# Side-chain recognition between a minibinder and pyridoxamine 5'-phosphate oxidase

The target, from pyridoxamine 5'-phosphate oxidase of *Sedimentitalea nanhaiensis*: MFRPKAWIRFGFSVRIKIAWMNLTGSGNETAGHLLEQPRVTLMWCSFTKRPMILRAYGQARTIHTGDDDWTDLAALFPPHRGARQIFDLSVDMVQTSCGYAVPFMKYGGERDTLEHWTADRSDTDIRTYWRDRNARTIDGKPTGVPVS

The starting binder, of 76 residues: MDARVFVRRREDELEITIVLRSRVRIVFRFFVPAGDPVEVTVETRDDNRLVVRLKSKRTGRVAELDLPARVRPLLR

Predicted structure:
């Protein structure tokens, strides 16, 4: 069910957007998929004391470097040489569920591997990587990533 | 993992931005109609969950959005 301009969640007319920064790497399939069908589900799970799954559903846009919205949206994130695109989800449904089958997990720390890979590269190297590796999906469809 | 909360007045809306500083790099934005006297709070719960709470000052209605992300309180 879709309601333009205002969504009544929890008794309020509140619009919700969720944006995330996608960093340079070998995969760029979501950018290509959203050009064909912009429907997205984001899911979060509790892995600790109180089980819960949160799902947010909606239509997402892709914002690349140079797009009109880039400067304002990118400012919300820490600067990163590898910042490739922002996905911006306009939420139309939110669901929680019990999550009783989600296992417990202990957090083991963050990997530094991508940060090191990125730090070893210039801005020009990153742009070349986009052109050579990220312009198309694995099945050959365009992603819209800037190639110039 | 940290979170930062910003509030910004736009034309007909109050824009509430919640920035998660995790490796996932996620931002939540809530757009509340400017004419609605809504109180917004952001709380960290046990179990690494963030709760966004909306309360109507007019009706007393409360709604909660329970996000499974841990945040530290903002220092102000």
């Amino acid at each position: 069910m879709f309601r333009p301009k205002a969504w009544i969640r929890f008794g309020f007319s509140v619009r919700i957007k969720i944006a995330w920064m996608n960093l340079t790497g070998s995969g760029n399939e979501t950018a290509g998929h959203l050009l064909e069908q912009p429907r997205v589900t984001l899911m979060w799970c509790s892995f600790t004391k109180r089980p819960m799954i949160l799902r947010a559903y909606g239509q997402a846009r892709t914002i690349h470097t140079g797009d009109d919205d880039w400067t304002d949206l990118a400012a919300l994130f820490p600067p990163h040489r590898g910042a490739r695109q922002i996905f911006d989800l306009s939420v139309d449904m939110v669901q929680t569920s019990c999550g009783y089958a989600v296992p417990f997990m202990k957090y083991g720390g963050e990997r530094d591997t991508l940060e090191h890979w990125t730090a070893d590269r210039s801005d020009t190297d990153i742009r070349t990587y986009w052109r050579d590796r990220n312009a198309r999906t694995i099945d050959g469809k365009p992603t819209g990533v800037p190639v110039s | 993992m940290d979170a930062r909360v910003f509030v910004r007045r736009r034309e007909d809306e109050l824009e509430i931005t919640i920035v998660l500083r995790s490796r996932v790099r996620i931002v939540f934005r809530f757009f509340v109609p400017a004419g609605d006297p809504v109180e917004v709070t952001v709380e960290t719960r046990d179990d690494n969950r963030l709760v966004v709470r909306l309360k109507s000052k007019r009706t007393g209605r409360v709604a909660e959005l329970d996000l499974p992300a841990r945040v530290r309180p903002l220092l102000r």

The site centres on the target strand running from R15 to L23, with which the binder's third strand pairs through backbone hydrogen bonds. Around it lie the target's loop residues F10, F12 and V14, its strand residues W44 and D88, and its helical L76. Nothing here is measured: all structures and outcomes are computed. Each mutant is made from, and compared with, the best design so far, called the incumbent.

## S56D + E64R

Binder S56 rests on target F12, while binder E64 only grazes target F10. In the S56D + E64R variant, predicted recognition of the target is poorer, and the incumbent stays. R64 forms a backbone hydrogen bond with target R9, but binder V38 loses target F12. D56 still lies against that ring, plausibly a poor setting for a carboxylate, which prefers water.

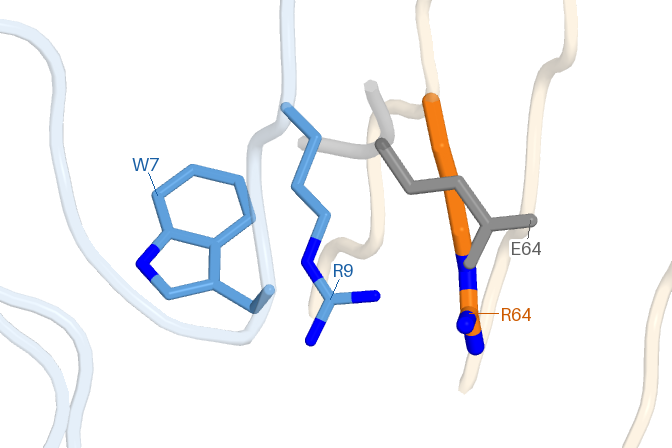
E64R near target W7 and R9, with the old side chain gray, the new one orange and target residues blue. The close-ups each come from a single predicted structure, whose polar contacts are dashed; a bond that most other predictions lack is treated as absent in the text.

## N48D

Binder N48, in strand 5, brushes target T48. Swapping in N48D is predicted to yield a stronger binder, which becomes the incumbent. D48 touches T48 just as lightly, so its own contacts do not explain the gain. Elsewhere, binder P68 trades target L54 for S46, and binder V71 reaches target F47.

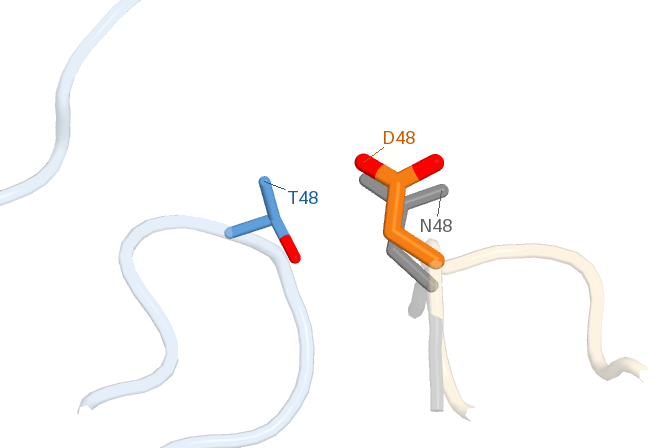
N48D beside target T48.

## R29E + F30Y

Binder R29 pairs its backbone with target K17 and forms a salt bridge with target D88; binder F30 lies on target V14 and I16. Modelled with the target, the R29E + F30Y variant seems a far weaker binder and is dropped. No reliable binding mode emerges. Glutamate would face a like charge at D88, and tyrosine would bring a hydroxyl to a nonpolar patch; either could be responsible.

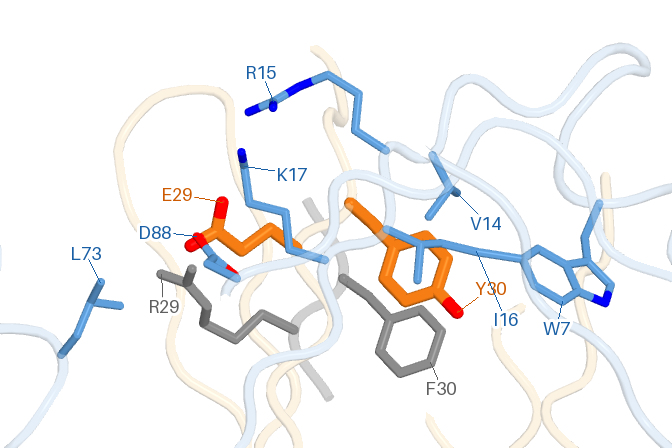
R29E + F30Y laid onto the earlier design's pose, near target V14, I16, K17 and D88.

## E64R

In the incumbent, binder E64 forms a salt bridge with target R3. With E64R alone, predicted binding is essentially preserved, and the incumbent stands. R64 merely skims target W7 and I8, so the bridge appears dispensable. This also casts suspicion on S56D in the first mutant, although the backgrounds differ.

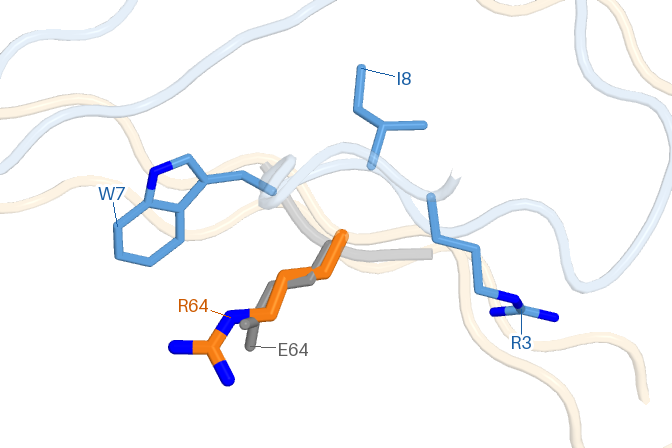
E64R near target R3, W7 and I8.

## P33M + E64D

Binder P33 sits on target S13, and binder E64 pairs with target R3. If P33M + E64D were made, binding would probably be little affected; neither is retained. M33 hardly meets S13, the shorter D64 holds no lasting contact, and binder L54 leaves target V14. These contacts seem to contribute little.

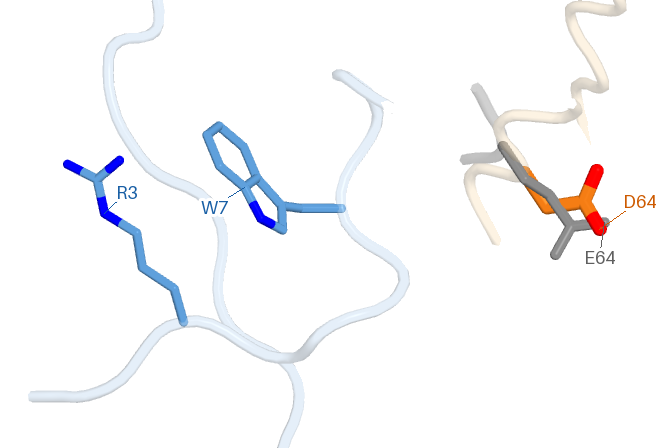
E64D near target R3 and W7.

## F28A + R29M

Binder F28 lies against target I18 and W44, next to the bridge between binder R29 and target D88. In the F28A + R29M variant, predicted recognition is far poorer, and the pair is rejected. The complex has no dependable modelled arrangement. Alanine removes a large nonpolar surface and methionine removes a charge, but their costs cannot be separated.

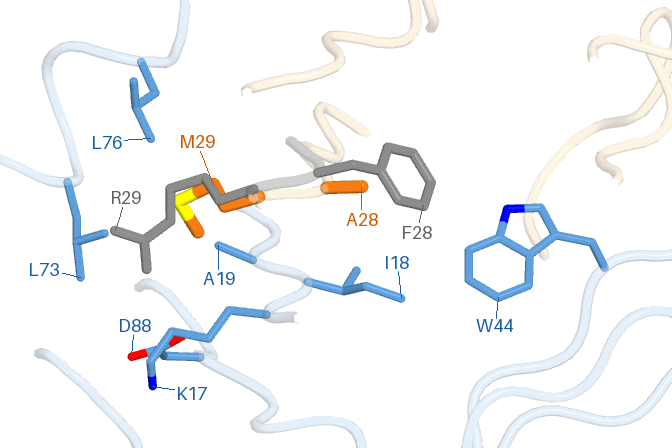
F28A + R29M near target K17, I18, W44 and D88.

## L54N

Binder L54 nestles against target F12 and V14. Swapping in L54N is expected to leave a weaker binder, so leucine stays. N54 keeps no steady hold on the target, and binder P68 and V71 lose target S46 and F47. An amide of similar size is probably too polar for this hydrophobic patch.

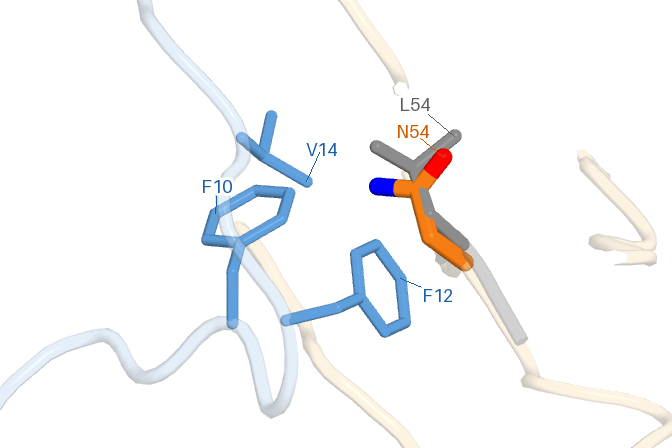
L54N near target F10, F12 and V14.

## E13I + F28L

Binder E13 forms a salt bridge with target R15, and binder F28 covers target I18 and W44. The modelled E13I + F28L variant appears a much weaker binder and is discarded. I13 makes no stable contact, and L28 moves onto target I16. The strand pairing slips by two residues: binder R25 now bonds to the backbone of target A19 instead of M21. The ring, the bridge or both may help set the register.

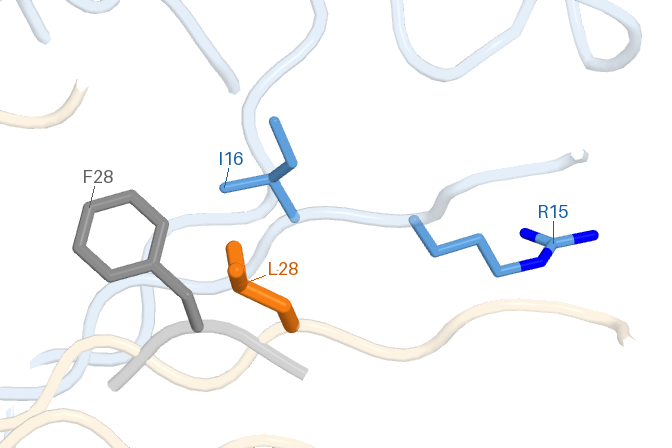
F28L near target R15 and I16, with the old binder laid onto the new pose.

## V71F

Binder V71, in a loop, contacts target W44, C45 and F47. With V71F, predicted binding is about unchanged, and valine stays. F71 keeps W44 and C45 and exchanges F47 for S46, suggesting room for a ring but no reward for it.

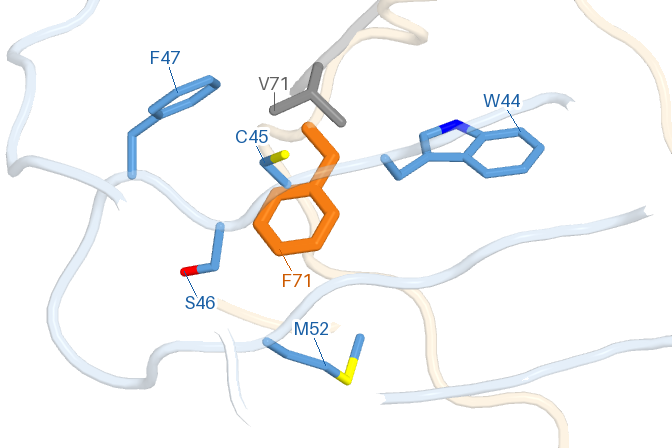
V71F near target W44, C45, S46 and F47.

## E13D

Binder E13 is the salt-bridge partner of target R15. If E13D were made, binding would probably be much the same; the incumbent is kept. D13 preserves the bridge, likely because the flexible arginine can accommodate a shorter acid.

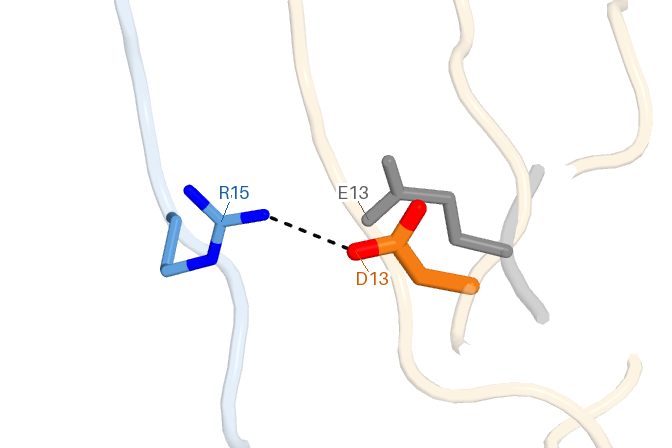
E13D beside target R15.

## R49Q + A63M

Binder R49 lies near the like charge of target R50, and binder A63 touches target W7 and F12. In the R49Q + A63M variant, predicted recognition is intact but no better, so neither is adopted. Q49 hydrogen-bonds to the backbone of R50, and M63 meets target A6, W7 and F10. Losing the contacts of position 63 with F12 and of binder V71 with target F47 may offset these gains.

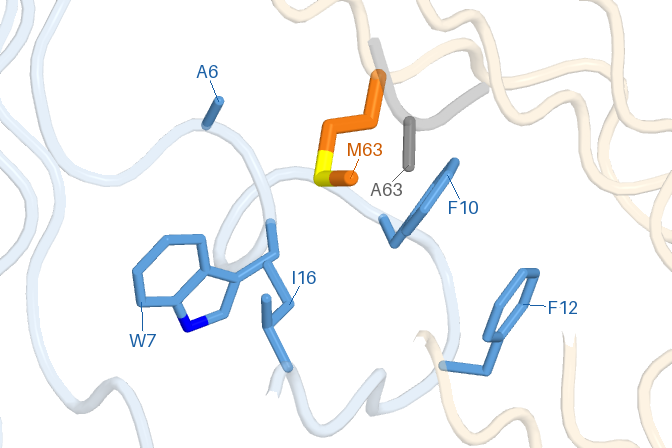
A63M among target A6, W7, F10 and F12.

## V24M + L65Y

Binder V24 has no regular target partner, while binder L65 leans on target W7. Swapping in V24M + L65Y is predicted to give a stronger binder, the new incumbent. Y65 reaches target V14 and I16, whereas M24 remains unengaged; binder R23 and P68 shed some contacts. The larger ring may cover the hydrophobic patch better, though neither substitution is tested alone.

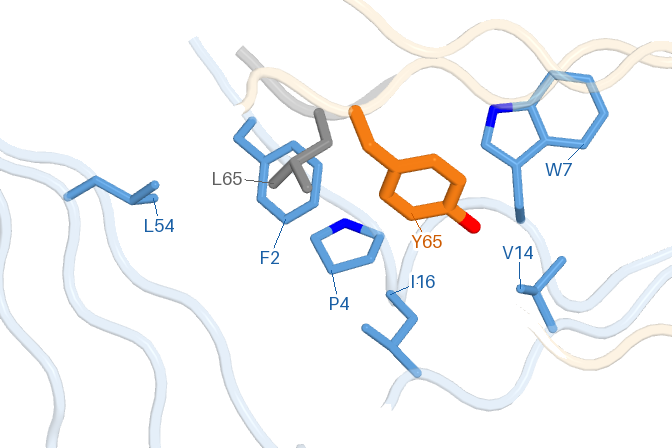
L65Y near target W7, V14 and I16.

## R76Q

Binder R76, the terminal residue, lightly touches several target residues, including T30 and H33. The modelled R76Q variant seems no different as a binder and is set aside. Q76 brushes target N22 and T30, and binder T17 leaves target L76. Such glancing contacts probably count for little.

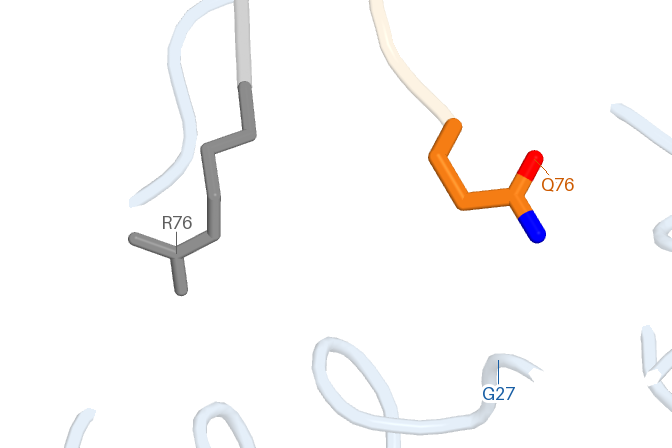
R76Q near target G27, with the old binder laid onto the new pose.

## F31R + L75R

Binder F31 pairs its backbone with target R15 and lies across R15 and K17; binder L75 grazes target L42 and M43. With F31R + L75R, predicted binding is greatly diminished, and the incumbent remains. R31 keeps its contacts but puts positive charge beside R15, a likely source of repulsion. R75 finds no partner, and packing on target W20, W44 and C45 is reduced, so both substitutions may contribute.

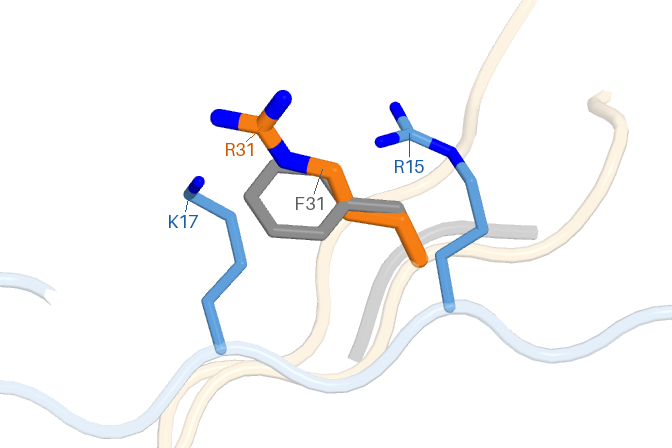
F31R beside target R15 and K17.

## F31A

The ring of binder F31 spans target R15 and K17. If F31A were made, binding would probably be severely compromised, so phenylalanine stays. A31 retains the backbone bond and touches R15, but loses K17. This single substitution shows that the side chain matters in the model, probably because an aromatic face suits both the aliphatic stems and the cationic tips of these residues.

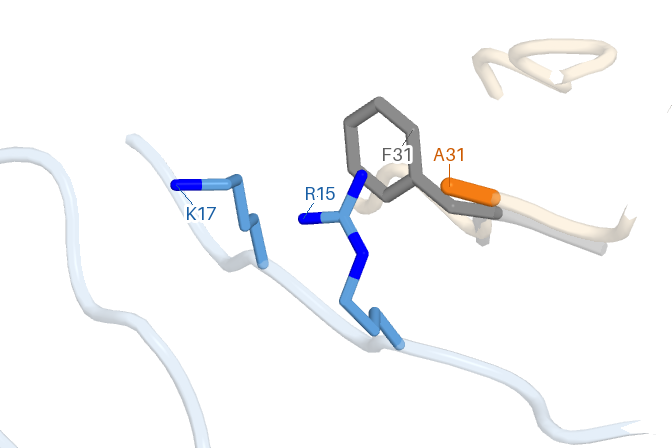
F31A beside target R15 and K17.

## R23T + S56L

Binder R23 just reaches target E110, and binder S56 rests on target F12. In the R23T + S56L variant, predicted recognition is better, and it becomes the incumbent. T23 has no persistent contact, while L56 lies on F12. The pose shifts, bringing binder V62 and A63 onto target F10 and G11 at the cost of some other packing. Leucine plausibly suits the ring better than serine or aspartate, though R23T may share the credit.

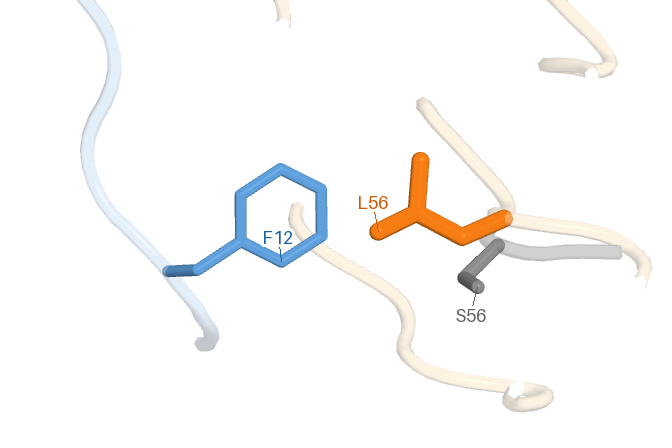
S56L beside target F12, with the old binder laid onto the new pose.

## The resulting design

The best design carries R23T + V24M + N48D + S56L + L65Y: MDARVFVRRREDELEITIVLRSTMRIVFRFFVPAGDPVEVTVETRDDDRLVVRLKLKRTGRVAEYDLPARVRPLLR

It is predicted to bind far better than the start, with a confidently modelled interface. Binder E64 and D66 pair their backbones with the target's W7 to F10 loop, and both form salt bridges with target R9. Binder Y65 hydrogen-bonds to the backbone of target F12 and V14, and binder M24 meets target P78.

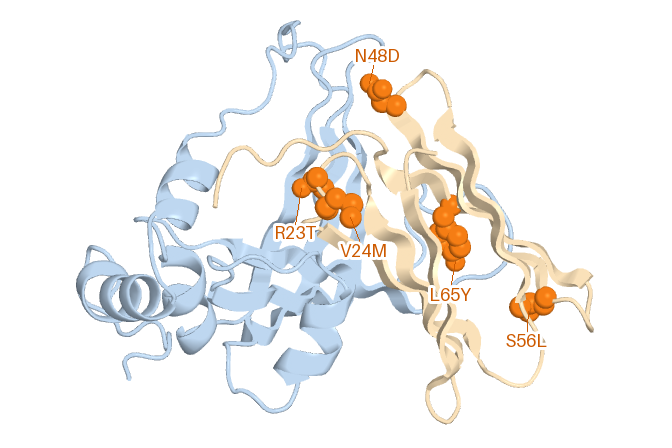
The final complex, with the target pale blue, the binder pale orange and side chains that differ from the start as orange spheres.

## What this target asks of a binder

The predictions favor a binder strand held in register along target R15 to M21, with an aromatic residue at binder position 31 across target R15 and K17. They also favor keeping binder F28 on target I18 and W44, R29 opposite target D88, and F30 on target V14 and I16, although these three are only changed in paired substitutions. Either acid serves at binder position 13 opposite target R15.

Near target F12, V14 and I16, the models prefer leucine at binder position 54 and, on evidence from pairs, leucine at 56 and tyrosine at 65. Aspartate at 48 is favored for unclear reasons, while positions 33, 49, 63, 64, 71 and 76 tolerated the changes tried in earlier incumbents. The changes to avoid are polar or charged groups against target F12, a small or positive side chain at binder position 31, and disruption of the central strand's side chains.